# Side-chain replacements in a nanobody against SecA

The target is preprotein translocase subunit SecA from Bacteroidota, possibly a single domain of it.

Target sequence: MLENSCYCCSGKAFEICCQPFLRGNRTPLIPEELMRSRYTAYVLANVDYLLETTLPSKRELYSRREIERWAKNSHWQKLEIIETEENIVMFKAYYRDKKLRPFVHYERSVFEQQEGKWYYADGTIIE

Starting nanobody, numbered sequentially along the chain: QVQLQESGGGLVQAGGSLRLSCAASGGTSRIVTMAWFRQAPGKAREFAAGINLIIDDTDYEDSVKGRFTISRDNAKNTMYLQMNSLKPEDTAVYYCAAVLRFPSDLEDTLDEADYWGKGTQVTVSS

Co-folded model of the target and the binder:
Amino acid sequence: MLENSCYCCSGKAFEICCQPFLRGNRTPLIPEELMRSRYTAYVLANVDYLLETTLPSKRELYSRREIERWAKNSHWQKLEIIETEENIVMFKAYYRDKKLRPFVHYERSVFEQQEGKWYYADGTIIE
Amino acid sequence: QVQLQESGGGLVQAGGSLRLSCAASGGTSRIVTMAWFRQAPGKAREFAAGINLIIDDTDYEDSVKGRFTISRDNAKNTMYLQMNSLKPEDTAVYYCAAVLRFPSDLEDTLDEADYWGKGTQVTVSS
């Protein structure tokens, strides 16, 4: 059995799941792969990856400091993919805050392809 | 819990070489960054070299660039610091540190380290 299960809860080992995307050795081929790697980047507080995989025209709308704070102040527990369709991924991210209170981040994420690469474009929180 | 154990320190003549080891045990699969810090007598602990194990990025303090090389052996969960062309100014206690998330910068590992080793003394004589 592989020693290091991927943070994204895919059931695969990290080194054959999200790590190649984080290293730049592979490019996500479908929105779900990108979404899983971005979740892993939040768990690891890899802010550069989150900005690099955000649609270029929208990157300046995001604060590096705020992304880092969200990533580091959350105790990420589990990712669940609810539905995937073309350029849409719906997912739940389970986490606890600094006081260990449980939360669920339920999001409908929209991805766009530019020059053969997928980017995160937008997200809507689902109540 | 991660535990870090340094070894390889000692007394060496100026111009000589030493290789420090930092063996990690416990929950080591989640370590993102490992770094070496050093503390000379009467001085603050300062960054020497670091490596991000996820993306293989490395960084070095300016005074050790070209002389020190950080590396790792994933099978042994061990990080190494090869120190060549040692100078009396390199005399310090060398500490291993581990971080479980990406630090803001490798040099900022001091403020963000989750685990520290006990240190190993390096003494470089004239």
């Amino acid at each position: 059995m592989l020693e290091n299960s991927c943070y994204c809860c895919s059931g695969k080992a990290f080194e054959i799941c999200c790590q190649p995307f984080l290293r730049g050795n592979r490019t996500p081929l479908i929105p779900e792969e990108l979404m899983r790697s971005r979740y892993t980047a939040y768990v690891l507080a890899n802010v550069d990856y989150l900005l690099e995989t955000t649609l270029p025209s929208k990157r300046e709308l995001y604060s590096r400091r705020e992304i880092e704070r969200w990533a580091k102040n959350s105790h990420w527990q589990k990712l669940e993919i609810i539905e995937t369709e073309e350029n849409i991924v719906m997912f739940k991210a389970y986490y606890r805050d600094k006081k260990l209170r449980p939360f669920v981040h339920y999001e409908r994420s929209v991805f766009e392809q530019q020059e053969g690469k997928w980017y995160y474009a937008d997200g809507t929180i689902i109540e | 819990q991660v535990q870090l154990q340094e070894s390889g320190g000692g007394l060496v003549q100026a111009g000589g070489s030493l290789r420090l080891s930092c063996a990690a045990s416990g929950g080591t699969s989640r370590i993102v960054t490992m770094a070496w810090f050093r503390q000379a007598p009467g001085k603050a602990r300062e960054f020497a070299a670091g490596i991000n194990l996820i993306i293989d990025d490395t960084d070095y303090e300016d005074s050790v660039k070209g002389r020190f090389t950080i590396s790792r052996d994933n099978a042994k969960n061990t990080m190494y610091l090869q120190m060549n062309s040692l100078k009396p100014e390199d005399t310090a206690v060398y500490y291993c540190a581990a971080v479980l998330r990406f630090p803001s910068d490798l040099e900022d590992t001091l403020d963000e380290a989750d685990y520290w080793g006990k240190g190993t003394q390096v003494t470089v004589s004239s």

Every structure and binding outcome described here is computed rather than measured.

## R30H

Computed binding goes down when histidine replaces the binder's R30, in CDR1. The arginine lies against target Y7 and donates a hydrogen bond to the backbone of target S5. Histidine stays against Y7 and hydrogen-bonds to it, but loses the link to S5. The longer side chain's reach to the backbone appears to be worth more than the new bond, and the starting design remains the incumbent.

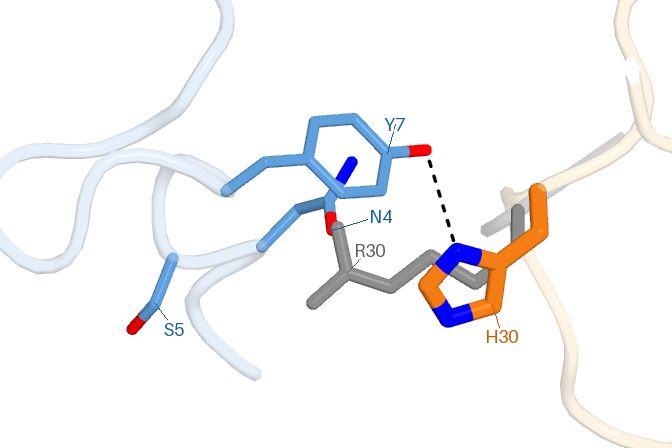
R30H beside target N4, S5 and Y7, with the old side chain gray, the new one orange and the target's residues blue. Each close-up shows one of several predicted models, with close polar atoms joined by dashes; some don't hold up in repeat predictions, and the text doesn't count them.

## V32I

The CDR1 mutant V32I is predicted to bind more weakly and is set aside. Valine only grazes target L44, whereas isoleucine, one carbon larger, rests against it. Elsewhere, however, binder I54 loses its contact with target L22 and its backbone hydrogen bond to target Q19, and the backbone of binder F102 loses its bond to target K72. The added bulk may improve one contact by displacing the neighboring loops.

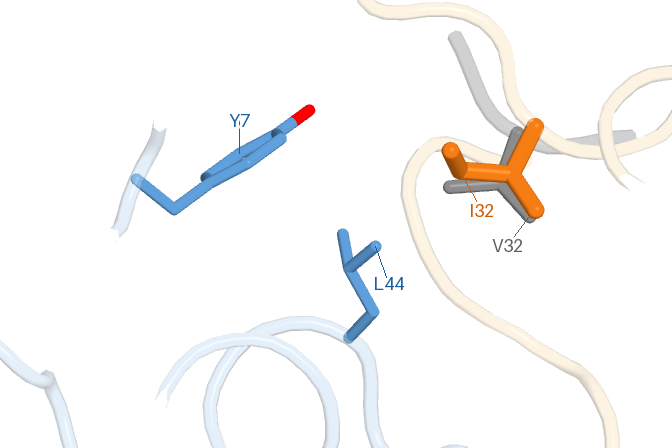
V32I with target Y7 and L44.

## V99A

The predicted effect of V99A, in CDR3, is positive, and this mutant becomes the incumbent. Neither valine nor alanine makes a lasting contact with the target, so the contacts do not explain the gain. An influence on how CDR3 sits is possible.

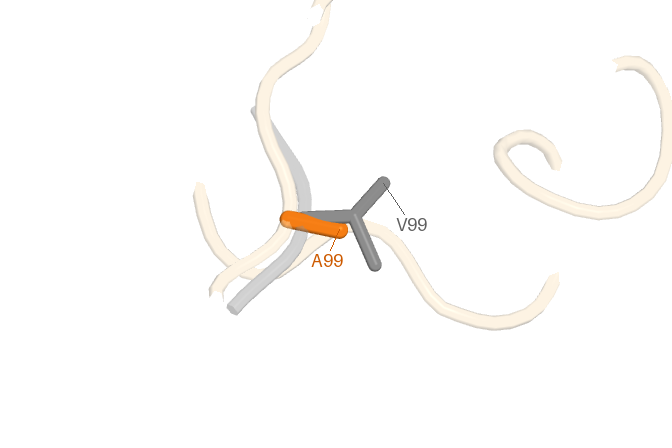
V99A, with no target residue near enough to be drawn.

## I55W

With I55W in CDR2, computed binding goes down sharply. The isoleucine makes only glancing contact with target L22 and R23, and the tryptophan mutant cannot be placed reliably on the target at all. The large indole ring may not fit here, although there are no dependable new contacts to confirm this. The incumbent stands.

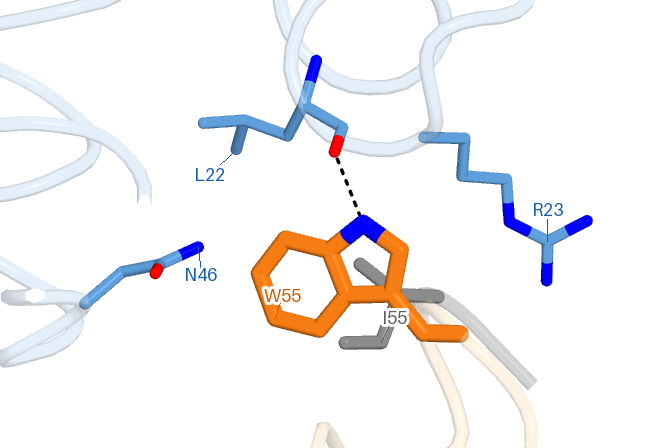
I55W with target L22, R23 and N46.

## R30W, L53I, D56E and R101K

The mutant combining R30W, L53I, D56E and R101K is predicted to bind much more weakly and is dropped. Little changes in CDR2: position 53 still brushes target Q19 and R23, and E56 preserves the salt bridge to R23 while also lying against it.

The other loops change more. Binder W30 keeps the contact with target Y7 but lacks the bond to the S5 backbone. In CDR3, R101 lies along target L44 and K72 and hydrogen-bonds to the backbone of A71 and K72; lysine instead touches A45 and bonds to the backbone of V43 and A71. Losing the two arginines, whose guanidinium groups suit backbone carbonyls well, is a plausible cause, but the four effects cannot be separated.

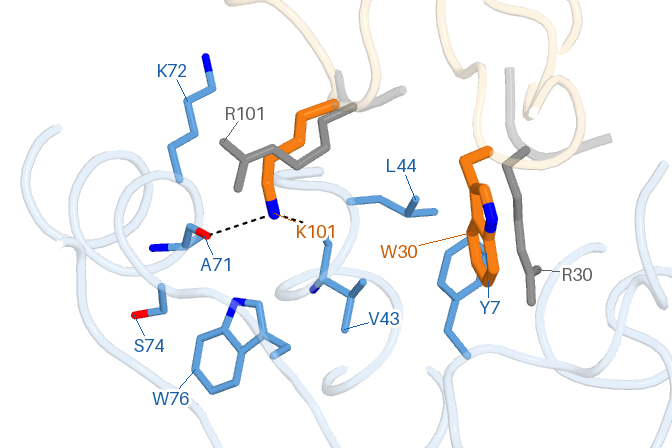
R101K and R30W with target Y7, V43, L44, A71, K72, S74 and W76.

## S29Q, R30E, V32Y and P103W

Together, S29Q, R30E, V32Y and P103W have a strongly negative predicted effect, and the incumbent is retained. The nanobody adopts a different pose, in which its Q29 and E30 have no stable partners, so the hold on target S5 and Y7 is gone. Binder Y32 meets target H75, W76 and Q77 and bonds to the H75 backbone, while binder W103 also lies against Q77. The charge reversal may release the original site, or the new aromatic rings may favor another; either way, the new contacts do not appear to compensate.

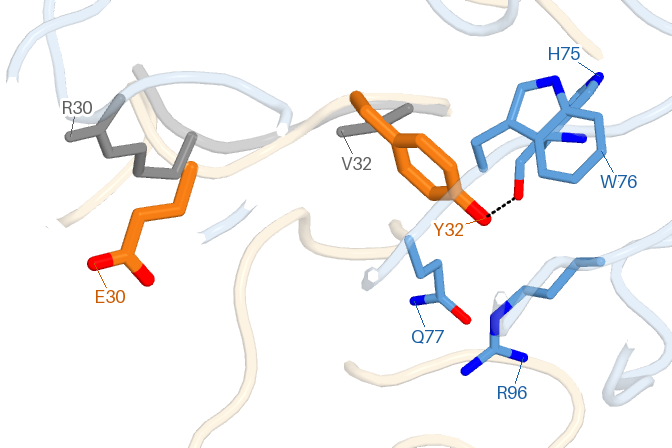
V32Y and R30E with target H75, W76, Q77 and R96, the old binder superimposed on the new pose.

## S29H, R30W, I54Y and F102W

Computed binding falls steeply for the combination of S29H, R30W, I54Y and F102W, which is not kept. No reliable arrangement of the complex emerges. In the incumbent, three of these positions are well engaged: R30 with target S5 and Y7, I54 with target F14 and L22, and F102 with target L44, A45 and N46. Placing bulky rings in all three loops at once probably spoils the fit, though no single replacement can be blamed.

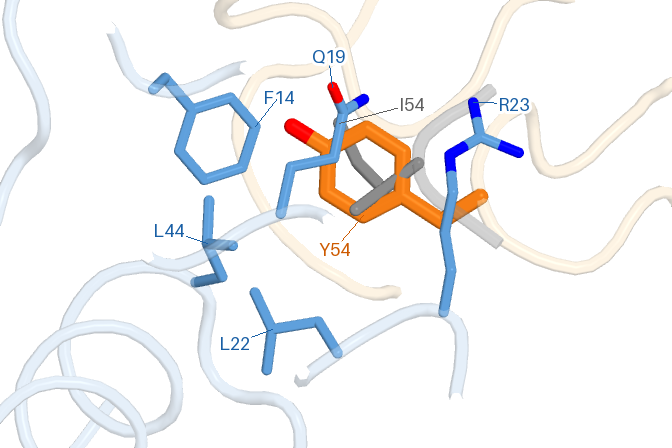
I54Y with target F14, Q19, L22, R23 and L44.

## R101V

On its own, R101V is predicted to weaken binding. Valine preserves the nonpolar contact with target L44, but it no longer reaches K72 and has no side-chain donor for the backbone of A71 and K72. Arginine seems to do two jobs here, packing with its stem and hydrogen-bonding with its tip, and it stays in the design.

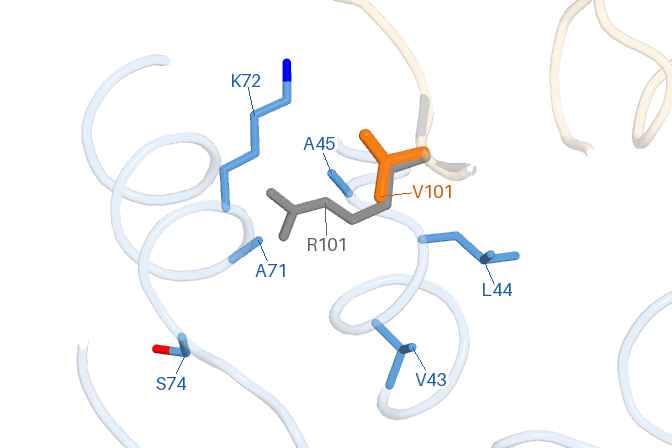
R101V with target V43, L44, A45, A71, K72 and S74.

## I55Q

For I55Q the predicted effect is negative, leaving the incumbent in place. Glutamine only skims target L22, and the surrounding interface shifts. Binder V32 and I54 gain contacts with target L44 and R23, respectively, and binder S104 gains a hydrogen bond to target K72. Against this, I54 loses target F14 and its backbone bond to Q19, and binder D56 loses its salt bridge to R23. Taken with I55W, the result suggests that position 55 prefers a nonpolar side chain of moderate size.

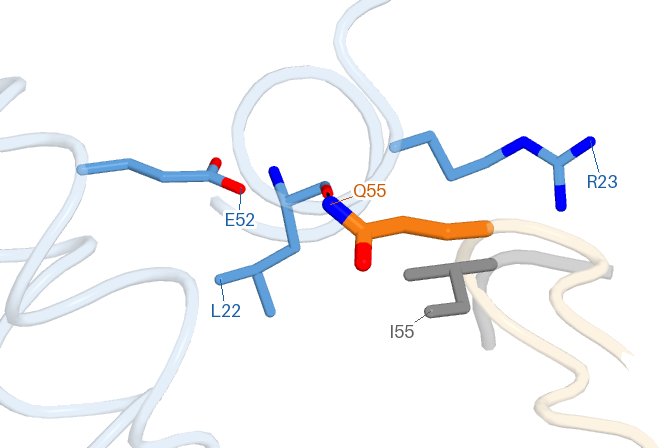
I55Q with target L22, R23 and E52.

## S29G

Computed binding is essentially unchanged by S29G in CDR1, and the replacement is not carried forward. The serine's faint contact with target N4 disappears. Meanwhile binder R30 gains a hydrogen bond to target Y7 and a contact with F14, and binder I55 settles against target L22. The serine side chain seems to contribute little, and additional contacts need not mean tighter predicted binding.

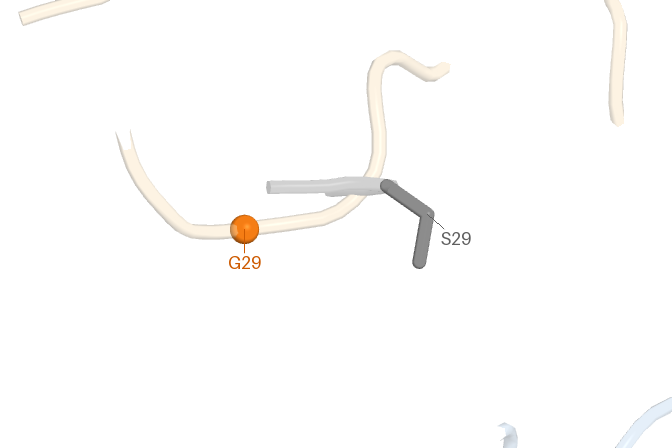
S29G, with the old binder superimposed on the new pose and no target residue near enough to be drawn.

## I54V

The CDR2 mutant I54V is predicted to bind more tightly and becomes the incumbent, carrying V99A with it. Like isoleucine, valine sits against target F14 and L22 while its backbone hydrogen-bonds to Q19 and R23. The unchanged partners offer no direct explanation. Perhaps the smaller branched side chain fits the same hydrophobic patch with less crowding.

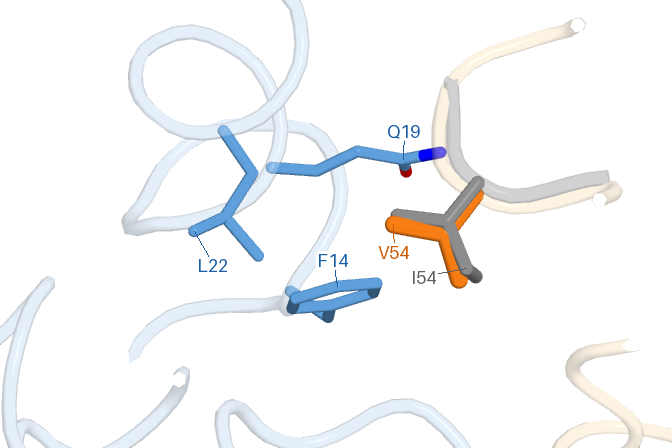
I54V with target F14, Q19 and L22.

## F102M

F102M, in CDR3, has a large negative predicted effect and is discarded. Phenylalanine covers target L44, A45 and N46, while its backbone bonds to the L44 backbone and to K72. Methionine retains only the backbone bond to L44 and the contact with N46. A hydrogen bond from binder S29 to the backbone of target E3 is also lost. A flexible chain is apparently a poor substitute for a flat ring here, even though both are hydrophobic.

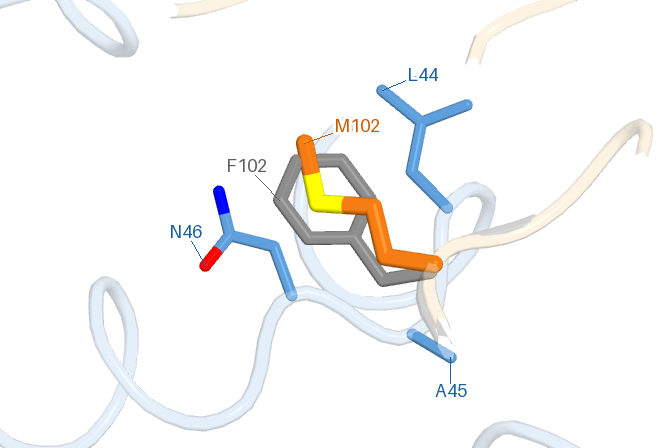
F102M with target L44, A45 and N46.

## I55L, D57K, P103T and D105T

When I55L, D57K, P103T and D105T are made together, computed binding goes up, and all four pass into the new incumbent. Binder L55 rests against target L22, and binder V54 exchanges L22 for target L44. Binder S29 loses its hold on target E3. K57, T103 and T105 make no persistent contact with the target.

Leucine matches the apparent preference at position 55 for a medium-sized nonpolar group. However, the other replacements make the binder more positively charged and remove a proline's constraint on CDR3, so the gain can be assigned only to the set.

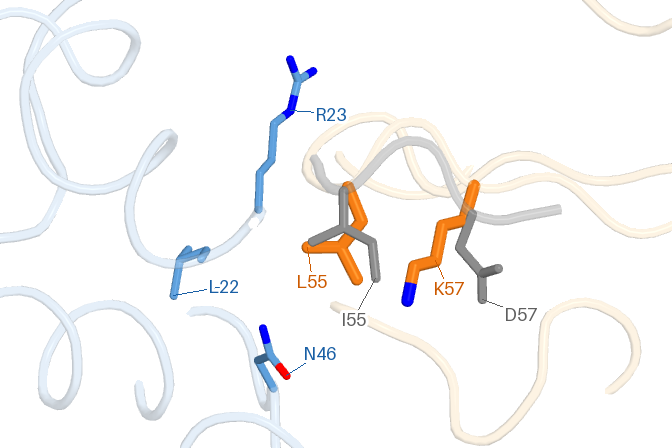
I55L and D57K with target L22, R23 and N46.

## S104A

The predicted effect of S104A in CDR3 is about neutral, and serine is kept. Its hydroxyl hydrogen-bonds to target E68, whereas alanine merely brushes E68 and K72. The bond seems to add little, as is common when water can satisfy both partners nearly as well.

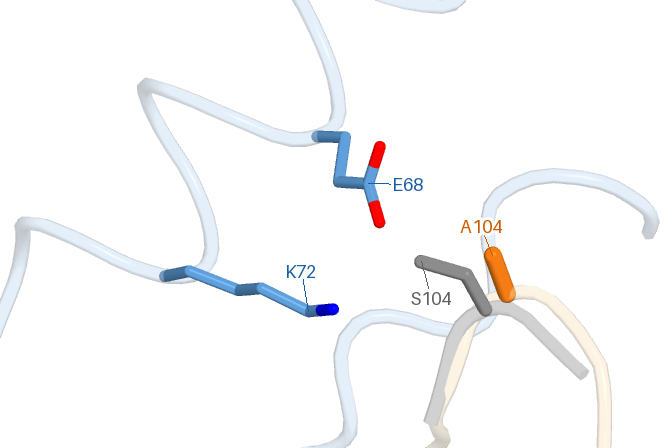
S104A with target E68 and K72.

## F102I

F102I lowers computed binding, so the incumbent stands. Isoleucine maintains the backbone bond to target L44 and the packing against L44 and N46, but not against A45. The mutant also loses a potentially repulsive approach between binder framework R72 and target R23, which evidently does not make up the difference. Methionine and isoleucine both give up A45, suggesting that the breadth of the phenyl ring matters.

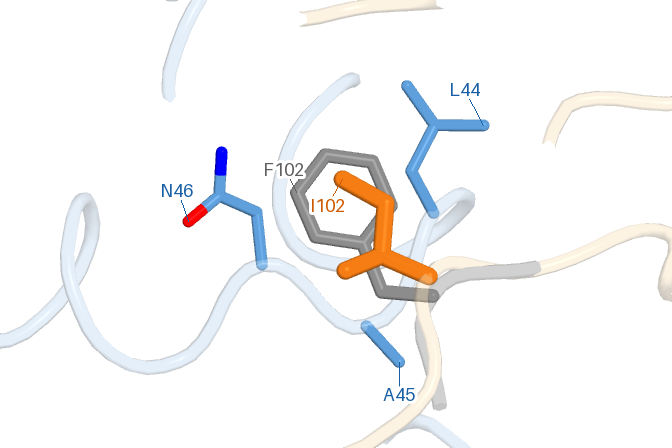
F102I with target L44, A45 and N46.

## The design with I54V, I55L, D57K, V99A, P103T and D105T

The best design overall carries these six replacements. It is predicted to bind much more tightly than the starting nanobody, and its interface is modelled with confidence.

Final sequence: QVQLQESGGGLVQAGGSLRLSCAASGGTSRIVTMAWFRQAPGKAREFAAGINLVLDKTDYEDSVKGRFTISRDNAKNTMYLQMNSLKPEDTAVYYCAAALRFTSTLEDTLDEADYWGKGTQVTVSS

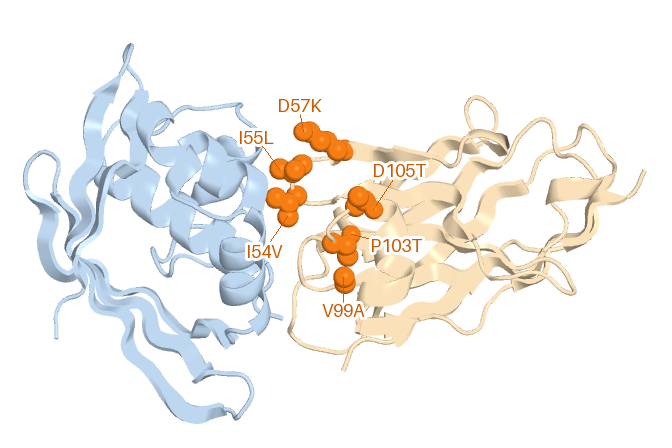
The whole final complex, with the target pale blue, the binder pale orange and the side chains that differ from the start as orange spheres.

## What the target asks of a binder

The predictions favor keeping three binder residues from the start. F102 lays a ring across target L44, A45 and N46 and pairs with the L44 backbone. R101 packs along target L44 and K72 and bonds to the backbone of A71 and K72. R30 lies against target E3 and Y7 and reaches the S5 backbone.

Around them, the predictions favor modest aliphatic side chains: valine at 32 against target L44, valine at 54 against F14 and L44, and leucine at 55 against L22, the last tested only as part of a set. Binder E112 forms a salt bridge with target K72, though its value is untested. Alanine is preferred to valine at binder position 99 despite making no steady contact, and the serine side chains at 29 and 104 appear dispensable.

The changes to avoid, by these predictions, are replacing R30 or R101, exchanging the ring at 102 for a nonaromatic chain, enlarging position 32, putting a very bulky or polar residue at 55, and introducing several large aromatic groups at once.